# Mutating a minibinder against scytalone dehydratase arp1

The target is scytalone dehydratase arp1 from leotiomyceta.

Target sequence: MVEKKPNLTLEFHDYLALKKVLFDWADSYDAKDWDRLRSIIAPTLTVDYRQIGLRKWDDMPAEDYMAMISDMDFLGDPTVKTQHLLGESWWEKISDTEVIGHHQLRAAHQVYTDSTLQTVKLKGHGHATNEHYYRKVDGVWKFAGLKPTVRWNEYQFEDVFRAAKPSV

Starting binder sequence: SRRRRLDRRIDAAERALLRSGGSGVFVGRRIAMFVERPDNDDDRELLAGILEQMVESDSDDTSGLSEEEREFYDVLDRKVNTAMSFM

This is the structural model for those sequences.
């Protein structure tokens, strides 16, 4: 018996919707627009940091994800400016409701000494290919998690969000 | 066994950190959330001590850590920061 094979070609309208989700993911981080970010997040996320030597979460609640991202000790810190620069992408359709995006990413970070944003304290930039998981929820594409594969990092990348940041 | 006692300490500390309802994310909470328990017992003991200090102080205060615990804490903090930078 031959099993039915799903159509694995990504339709153009789905591609356009997914590109918007990807843009909103990156730009919401950089603008610290948490309402916009929340609007594009699935109810649960797969968060896989095993390439970095940390753990995988199979079903992280969106509330936990949002709390981590918006934390004042992370991207909520008004002294940290970022740009999550997106490069080329490859889109892998898994099913009618699941897509994996493969994205080139450079995550630039600049930490200032205080909220006047006049004097740079340190900077650090990460370079990765991110797998982003997208899930169709009630007919709408949502961001449903990620798995970064780090290429290389420059400057004080590992110090950007440390609790006790060294001076430049 | 030493492993079993260390695992009970770590389990208790992780639960306490993840149960706290503050709006911020303590470094201890980030460690509890993202760091896999080390395979060797010496590192497990350092982890237990770090997490217990965060529970006891209810803060990111590291002044109670031994020198060896502080060195391990710095490693974990950098690893967690790397992951968060790509979130």
């Amino acid at each position: 018996m031959v099993e039915k094979k799903p159509n694995l070609t990504l339709e153009f309208h789905d591609y356009l919707a997914l590109k918007k989700v990807l843009f909103d993911w990156a730009d919401s981080y950089d603008a610290k627009d948490w309402d916009r970010l929340r609007s594009i997040i699935a109810p649960t996320l797969t968060v896989d940091y095993r390439q970095i030597g940390l753990r995988k979460w199979d079903d992280m609640p969106a509330e936990d994800y949002m709390a981590m991202i918006s934390d004042m000790d992370f991207l909520g810190d008004p002294t940290v400016k970022t740009q999550h620069l997106l490069g080329e992408s490859w889109w892998e359709k898994i099913s009618d409701t699941e897509v994996i995006g493969h994205h080139q990413l450079r995550a630039a970070h600049q930490v200032y000494t205080d909220s006047t944003l006049q004097t740079v304290k340190l900077k650090g930039h990460g370079h990765a290919t991110n797998e982003h998981y997208y899930r169709k929820v009630d007919g709408v594409w949502k961001f449903a998690g990620l798995k970064p594969t780090v290429r290389w990092n420059e400057y004080q990348f590992e110090d950007v969000f440390r609790a006790a940041k060294p001076s430049v | 066994s030493r492993r079993r006692r260390l695992d009970r300490r770590i389990d208790a500390a992780e639960r306490a950190l993840l149960r706290s309802g503050g709006s911020g994310v303590f470094v201890g909470r980030r460690i509890a959330m993202f760091v896999e328990r080390p395979d060797n017992d010496d590192d497990r003991e350092l982890l237990a001590g770090i997490l217990e200090q965060m529970v006891e102080s209810d803060s990111d205060d590291t002044s109670g850590l031994s020198e060896e615990e502080r060195e391990f804490y710095d490693v974990l903090d950098r690893k967690v920061n790397t992951a968060m930078s790509f979130m």

All structures and binding outcomes here are computational predictions, and none has been measured.

## Step 1

Q: Do the binder mutations D74->E and N81->L affect binding?

A: They don't appear to in the prediction, so the starting sequence remains the working design. In binder helix 4, N81 hydrogen-bonds to the backbone of target F157, E158 and F161. Leucine cannot make those bonds but rests against target F161 and R162, which may compensate. Binder position 74 gives up only a faint contact with target R162.

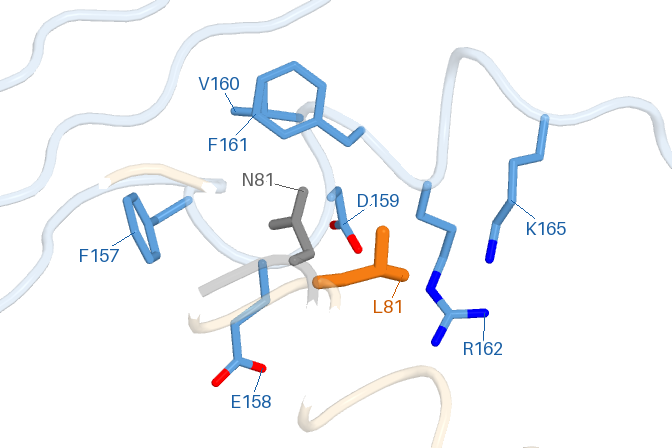
Binder N81->L, with the old side chain gray, the new one orange, and target residues including F157, E158, F161 and R162 blue. These views use one predicted model apiece and draw its polar contacts as dashes; the discussion ignores those that don't recur across predictions.

## Step 2

Q: Does E14->R improve recognition of the target?

A: Yes, predicted recognition improves, and the mutation is kept. Neither side chain at this helix 1 position makes a lasting target contact. Elsewhere, binder R78 is no longer near the like charge of target R162, and binder M87 leaves target Y49, but the contacts offer no direct explanation.

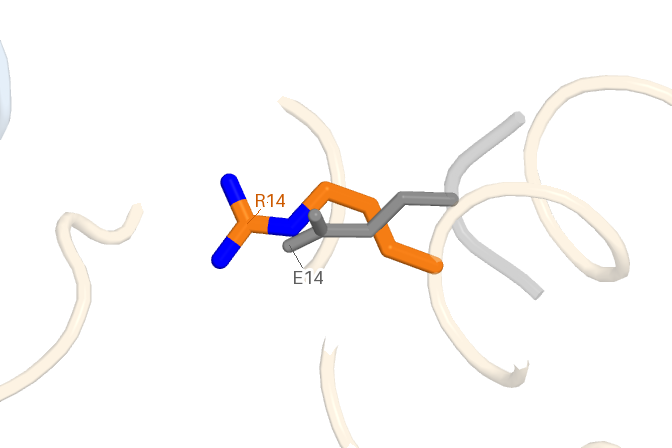
Binder E14->R, with no target residue near enough to draw.

## Step 3

Q: Do E36->P and K79->R raise, lower or preserve binding?

A: They raise predicted binding, and both join the working design. Proline in the binder loop keeps the contact with target R55 and adds L54. In helix 4, K79 meets only target L54, while arginine lies along I52, G53 and L54. Fuller coverage of this stretch may explain the gain, though neither mutation can be credited alone.

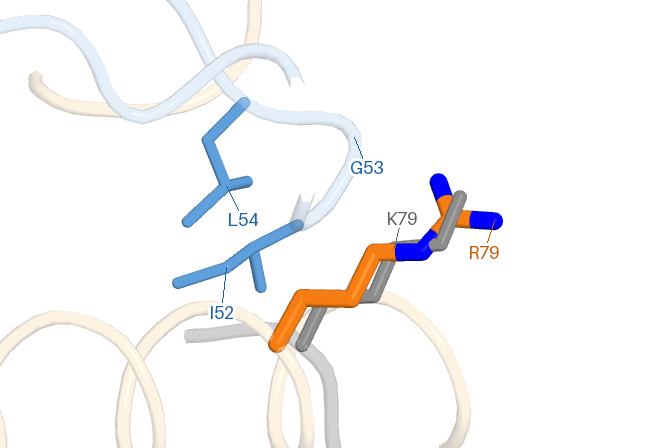
Binder K79->R beside target I52, G53 and L54.

## Step 4

Q: R30->H with F86->L: good idea or bad idea for binding?

A: Bad idea; computed binding drops, and neither is kept. In helix 2, histidine loses arginine's hydrogen bond to the backbone of target D73 and only grazes D71. In helix 4, F86 fills a target pocket lined by L105, A107, G126, H127, A128, P148, V150 and F157, of which the smaller leucine retains G126, A128 and V150. Either loss could matter.

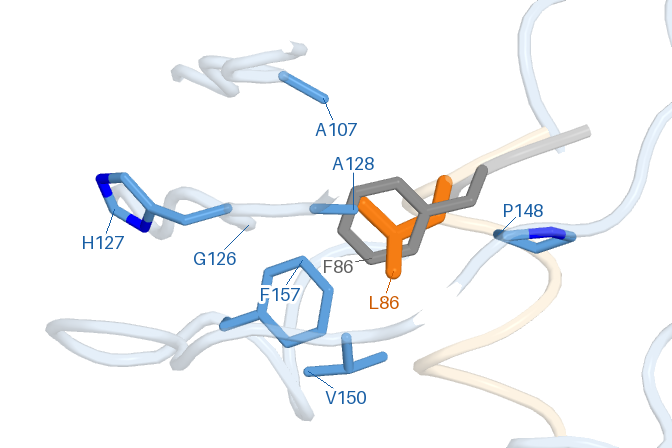
Binder F86->L among target A107, G126, H127, A128, P148, V150 and F157.

## Step 5

Q: Is the variant with R78->L and M84->F predicted to improve on the working design?

A: No, it is predicted to be a setback, and both helix 4 mutations are dropped. Leucine still touches target E158 but cannot form arginine's salt bridge with it. Phenylalanine keeps methionine's contact with target F74 and adds F161. Meanwhile, binder R79 and T82 lose target I52, suggesting that the helix sits less snugly.

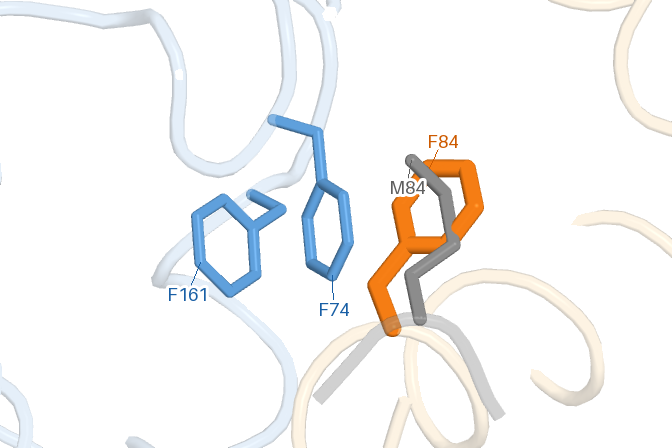
Binder M84->F with target F74 and F161.

## Step 6

Q: Do V35->A and S85->G change how well the binder binds?

A: They seem to: predicted binding improves, and both are carried forward. Binder loop position 35 only brushes the target before and after. In helix 4, S85 lies against target F157, whereas glycine lightly touches A107, H109, F157 and F161. Removing the side chain may let the binder settle closer: its F26 now meets target A163, and its R30 and R79 gain hydrogen bonds to the backbone of target F161 and G53, respectively. Each mutation's share is unknown.

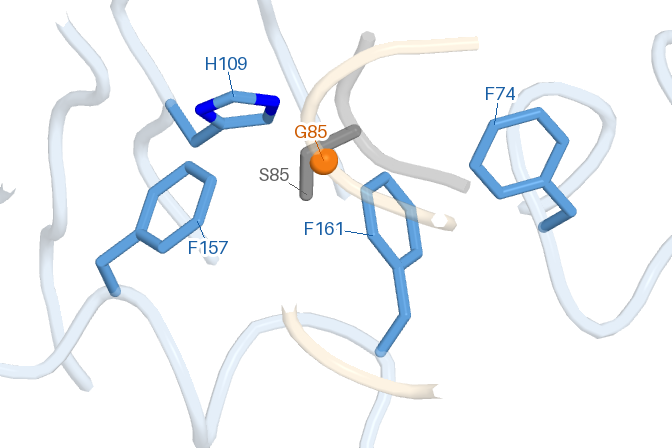
Binder S85->G near target F74, H109, F157 and F161.

## Step 7

Q: Does R30->H on its own raise, lower or preserve binding?

A: It lowers modelled binding, so R30 stays. Arginine reaches from helix 2 to hydrogen-bond with the backbone of target D73 and F161. Histidine, probably too short to bridge them, lies against target M68 instead. Binder F26 also loses target A163.

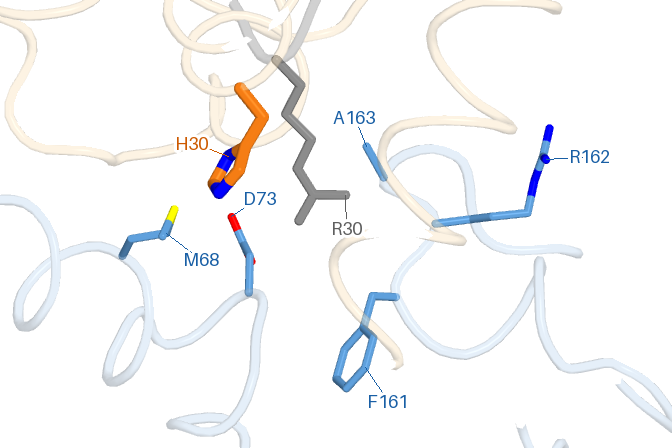
Binder R30->H with target M68, D73, F161, R162 and A163.

## Step 8

Q: M33->F plus R37->P: good or bad for binding?

A: Neither, really. Predicted binding holds steady, and the working design is unchanged. In helix 2, phenylalanine keeps target M68 and adds W57, but the backbone hydrogen bond to target R55 disappears and binder F34 loses target M68. These shifts may cancel out. Binder loop position 37 has no stable target contact in either form.

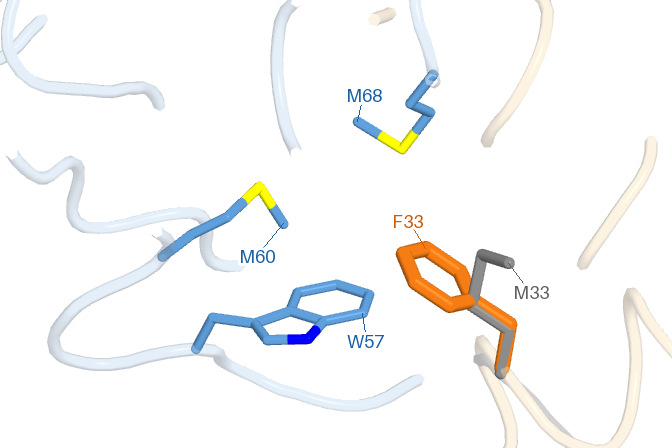
Binder M33->F beside target W57, M60 and M68.

## Step 9

Q: Are T82->I and F86->L together expected to outperform the working design?

A: No, the prediction is roughly equal, and neither helix 4 mutation is adopted. Leucine gives up phenylalanine's contacts with target H127, V150 and N153. Isoleucine keeps threonine's contacts with target I52 and F157 and adds E158, so its extra nonpolar bulk may offset the emptier pocket.

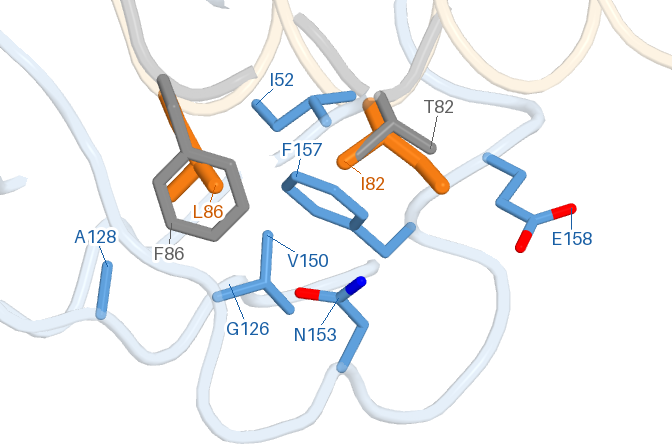
Binder T82->I and F86->L with target residues including I52, V150, F157 and E158.

## Step 10

Q: Do R78->N and N81->D have any effect on binding?

A: They seem to: computed binding weakens, and both are discarded. In helix 4, the shorter N78 loses arginine's salt bridge and contact with target E158. Binder D81 gains a salt bridge with target R162 but also leaves E158. Removing a positive charge and adding a negative one near that glutamate may outweigh the new pairing.

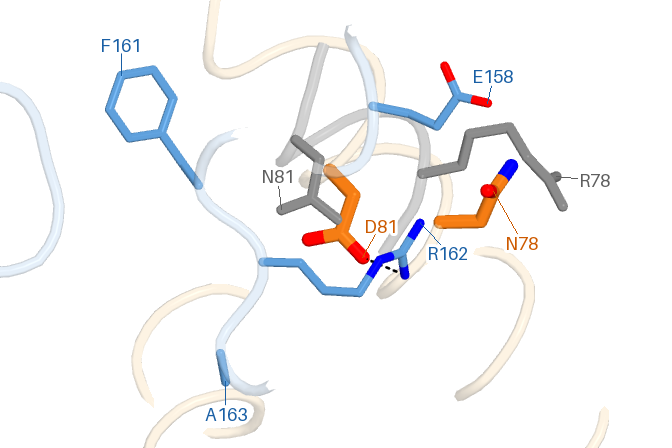
Binder R78->N and N81->D near target E158, F161, R162 and A163.

## Step 11

Q: Do F26->A and G85->N confer better recognition of the target?

A: No, predicted recognition worsens, and the working design stands. In helix 2, alanine only skims target A163, where the phenylalanine ring rests. In helix 4, asparagine replaces glycine's light contacts with hydrogen bonds to target H109 and the F157 backbone, while binder N81 loses target R162. The missing ring or crowding at binder position 85 could cost more than those bonds return.

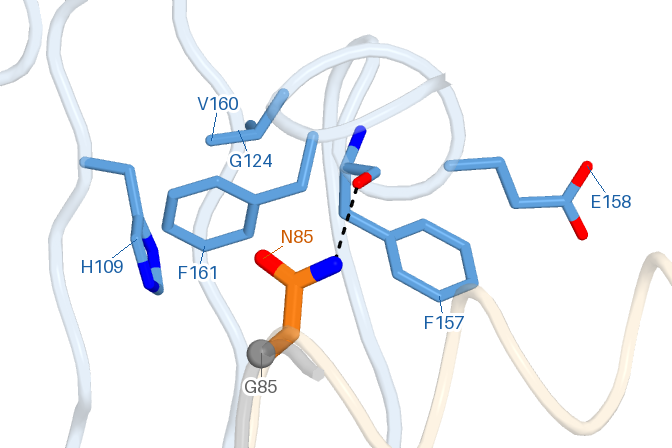
Binder G85->N among target residues including H109, F157 and F161.

## Step 12

Q: Do V27->D and M33->V strengthen, weaken or preserve binding?

A: They weaken predicted binding, so both helix 2 mutations are set aside. Binder position 27 loses its faint contact with target A163. Binder V33 keeps the backbone hydrogen bond to target R55 but trades M68 for W57. The cost may be partly indirect, since binder D77 loses its salt bridge with target R162 and binder F26 leaves target A163.

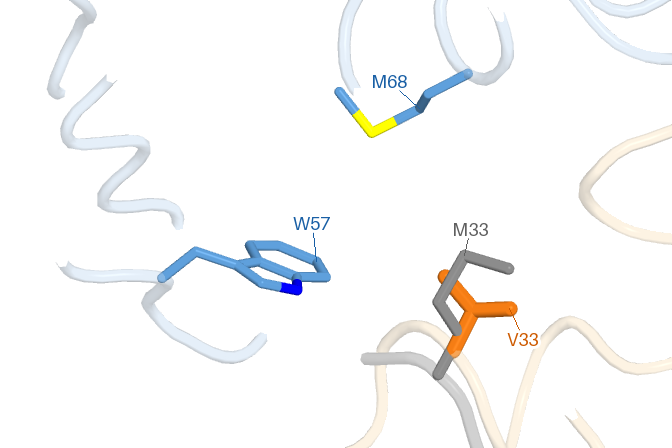
Binder M33->V with target W57 and M68.

## Step 13

Q: D61->E with R79->V: good idea or bad idea?

A: Bad idea; predicted binding falls sharply, and neither is kept. Valine in helix 4 touches only target L54, losing arginine's contacts with I52 and G53 and its hydrogen bond to the G53 backbone. Binder loop position 61 makes no lasting target contact either way, so R79->V is the likelier cause, although it is not tested alone.

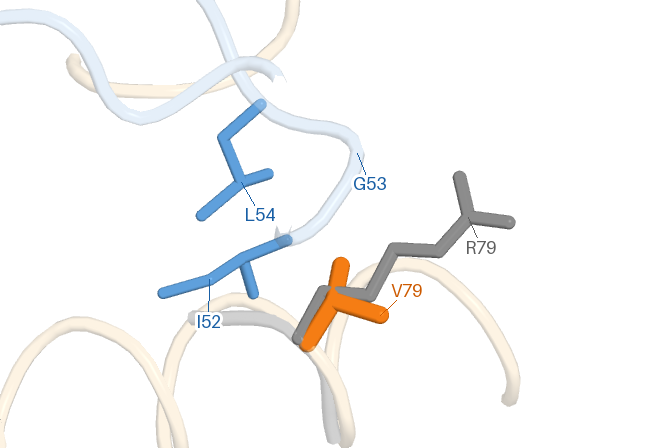
Binder R79->V beside target I52, G53 and L54.

## Step 14

Q: Is the variant with T82->A and F86->L predicted to be an improvement?

A: No, its predicted binding is worse, and it is dropped. Alanine scarcely reaches target I52 and F157, both of which threonine touches, and leucine again loses target H127, V150 and N153. The variant in step 9 differs only in having I82 and holds level, which suggests that bulk at this helix 4 position matters, at least alongside L86.

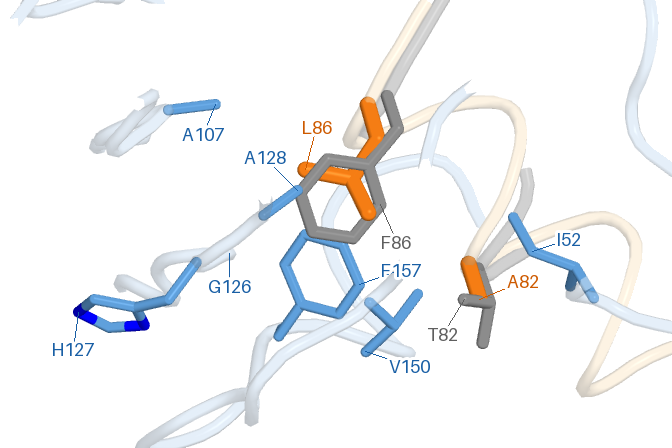
Binder T82->A and F86->L with target residues including I52, H127, V150 and F157.

## Step 15

Q: Do R30->S and F34->W alter binding?

A: Apparently so: modelled binding weakens, and neither helix 2 mutation is retained. Tryptophan keeps phenylalanine's contacts with target Y49, L54, W57 and M68 and extends to V47 and M60. Serine loses the hydrogen bonds to target D73 and F161. That loss echoes step 7, but the larger ring may contribute too, as binder M33 and P36 lose their hold on target R55.

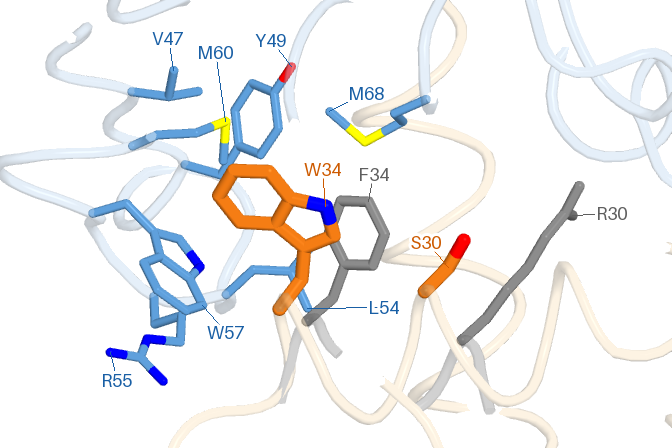
Binder R30->S and F34->W with target residues including V47, Y49, W57, M60 and M68.

## What the predictions favor

The best design carries E14->R, V35->A, E36->P, K79->R and S85->G. It is predicted to bind far better than the start, with a confidently modelled interface.

Final binder sequence: SRRRRLDRRIDAARRALLRSGGSGVFVGRRIAMFAPRPDNDDDRELLAGILEQMVESDSDDTSGLSEEEREFYDVLDRRVNTAMGFM

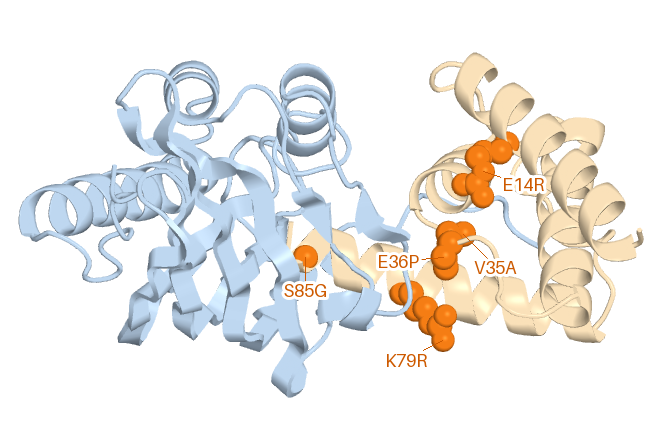
The final complex, with the target pale blue, the binder pale orange and the side chains that differ from the start as orange spheres.

The predictions favor a nonpolar core supplied by binder helices 2 and 4. Binder F34 lies against target Y49, L54, W57 and M68, binder M84 and M87 cover target F74, and binder F86 fills the pocket around target A128, V150 and F157. Leucine at 86 holds level only when paired with isoleucine at 82.

Around that core, they favor long binder arginines: R30 for the backbone of target D73 and F161, R78 for the charge of target E158, and R79 for target I52 through L54. The evidence is cleanest for R30, which is mutated alone. Binder A35, P36 and G85 are favored as members of pairs, and R14 helps for no evident reason.

The predictions disfavor shortening the three interface arginines or shrinking binder positions 82 and 86 together. A new hydrogen bond, salt bridge or larger ring is no assurance of better predicted binding when existing contacts are lost along with it.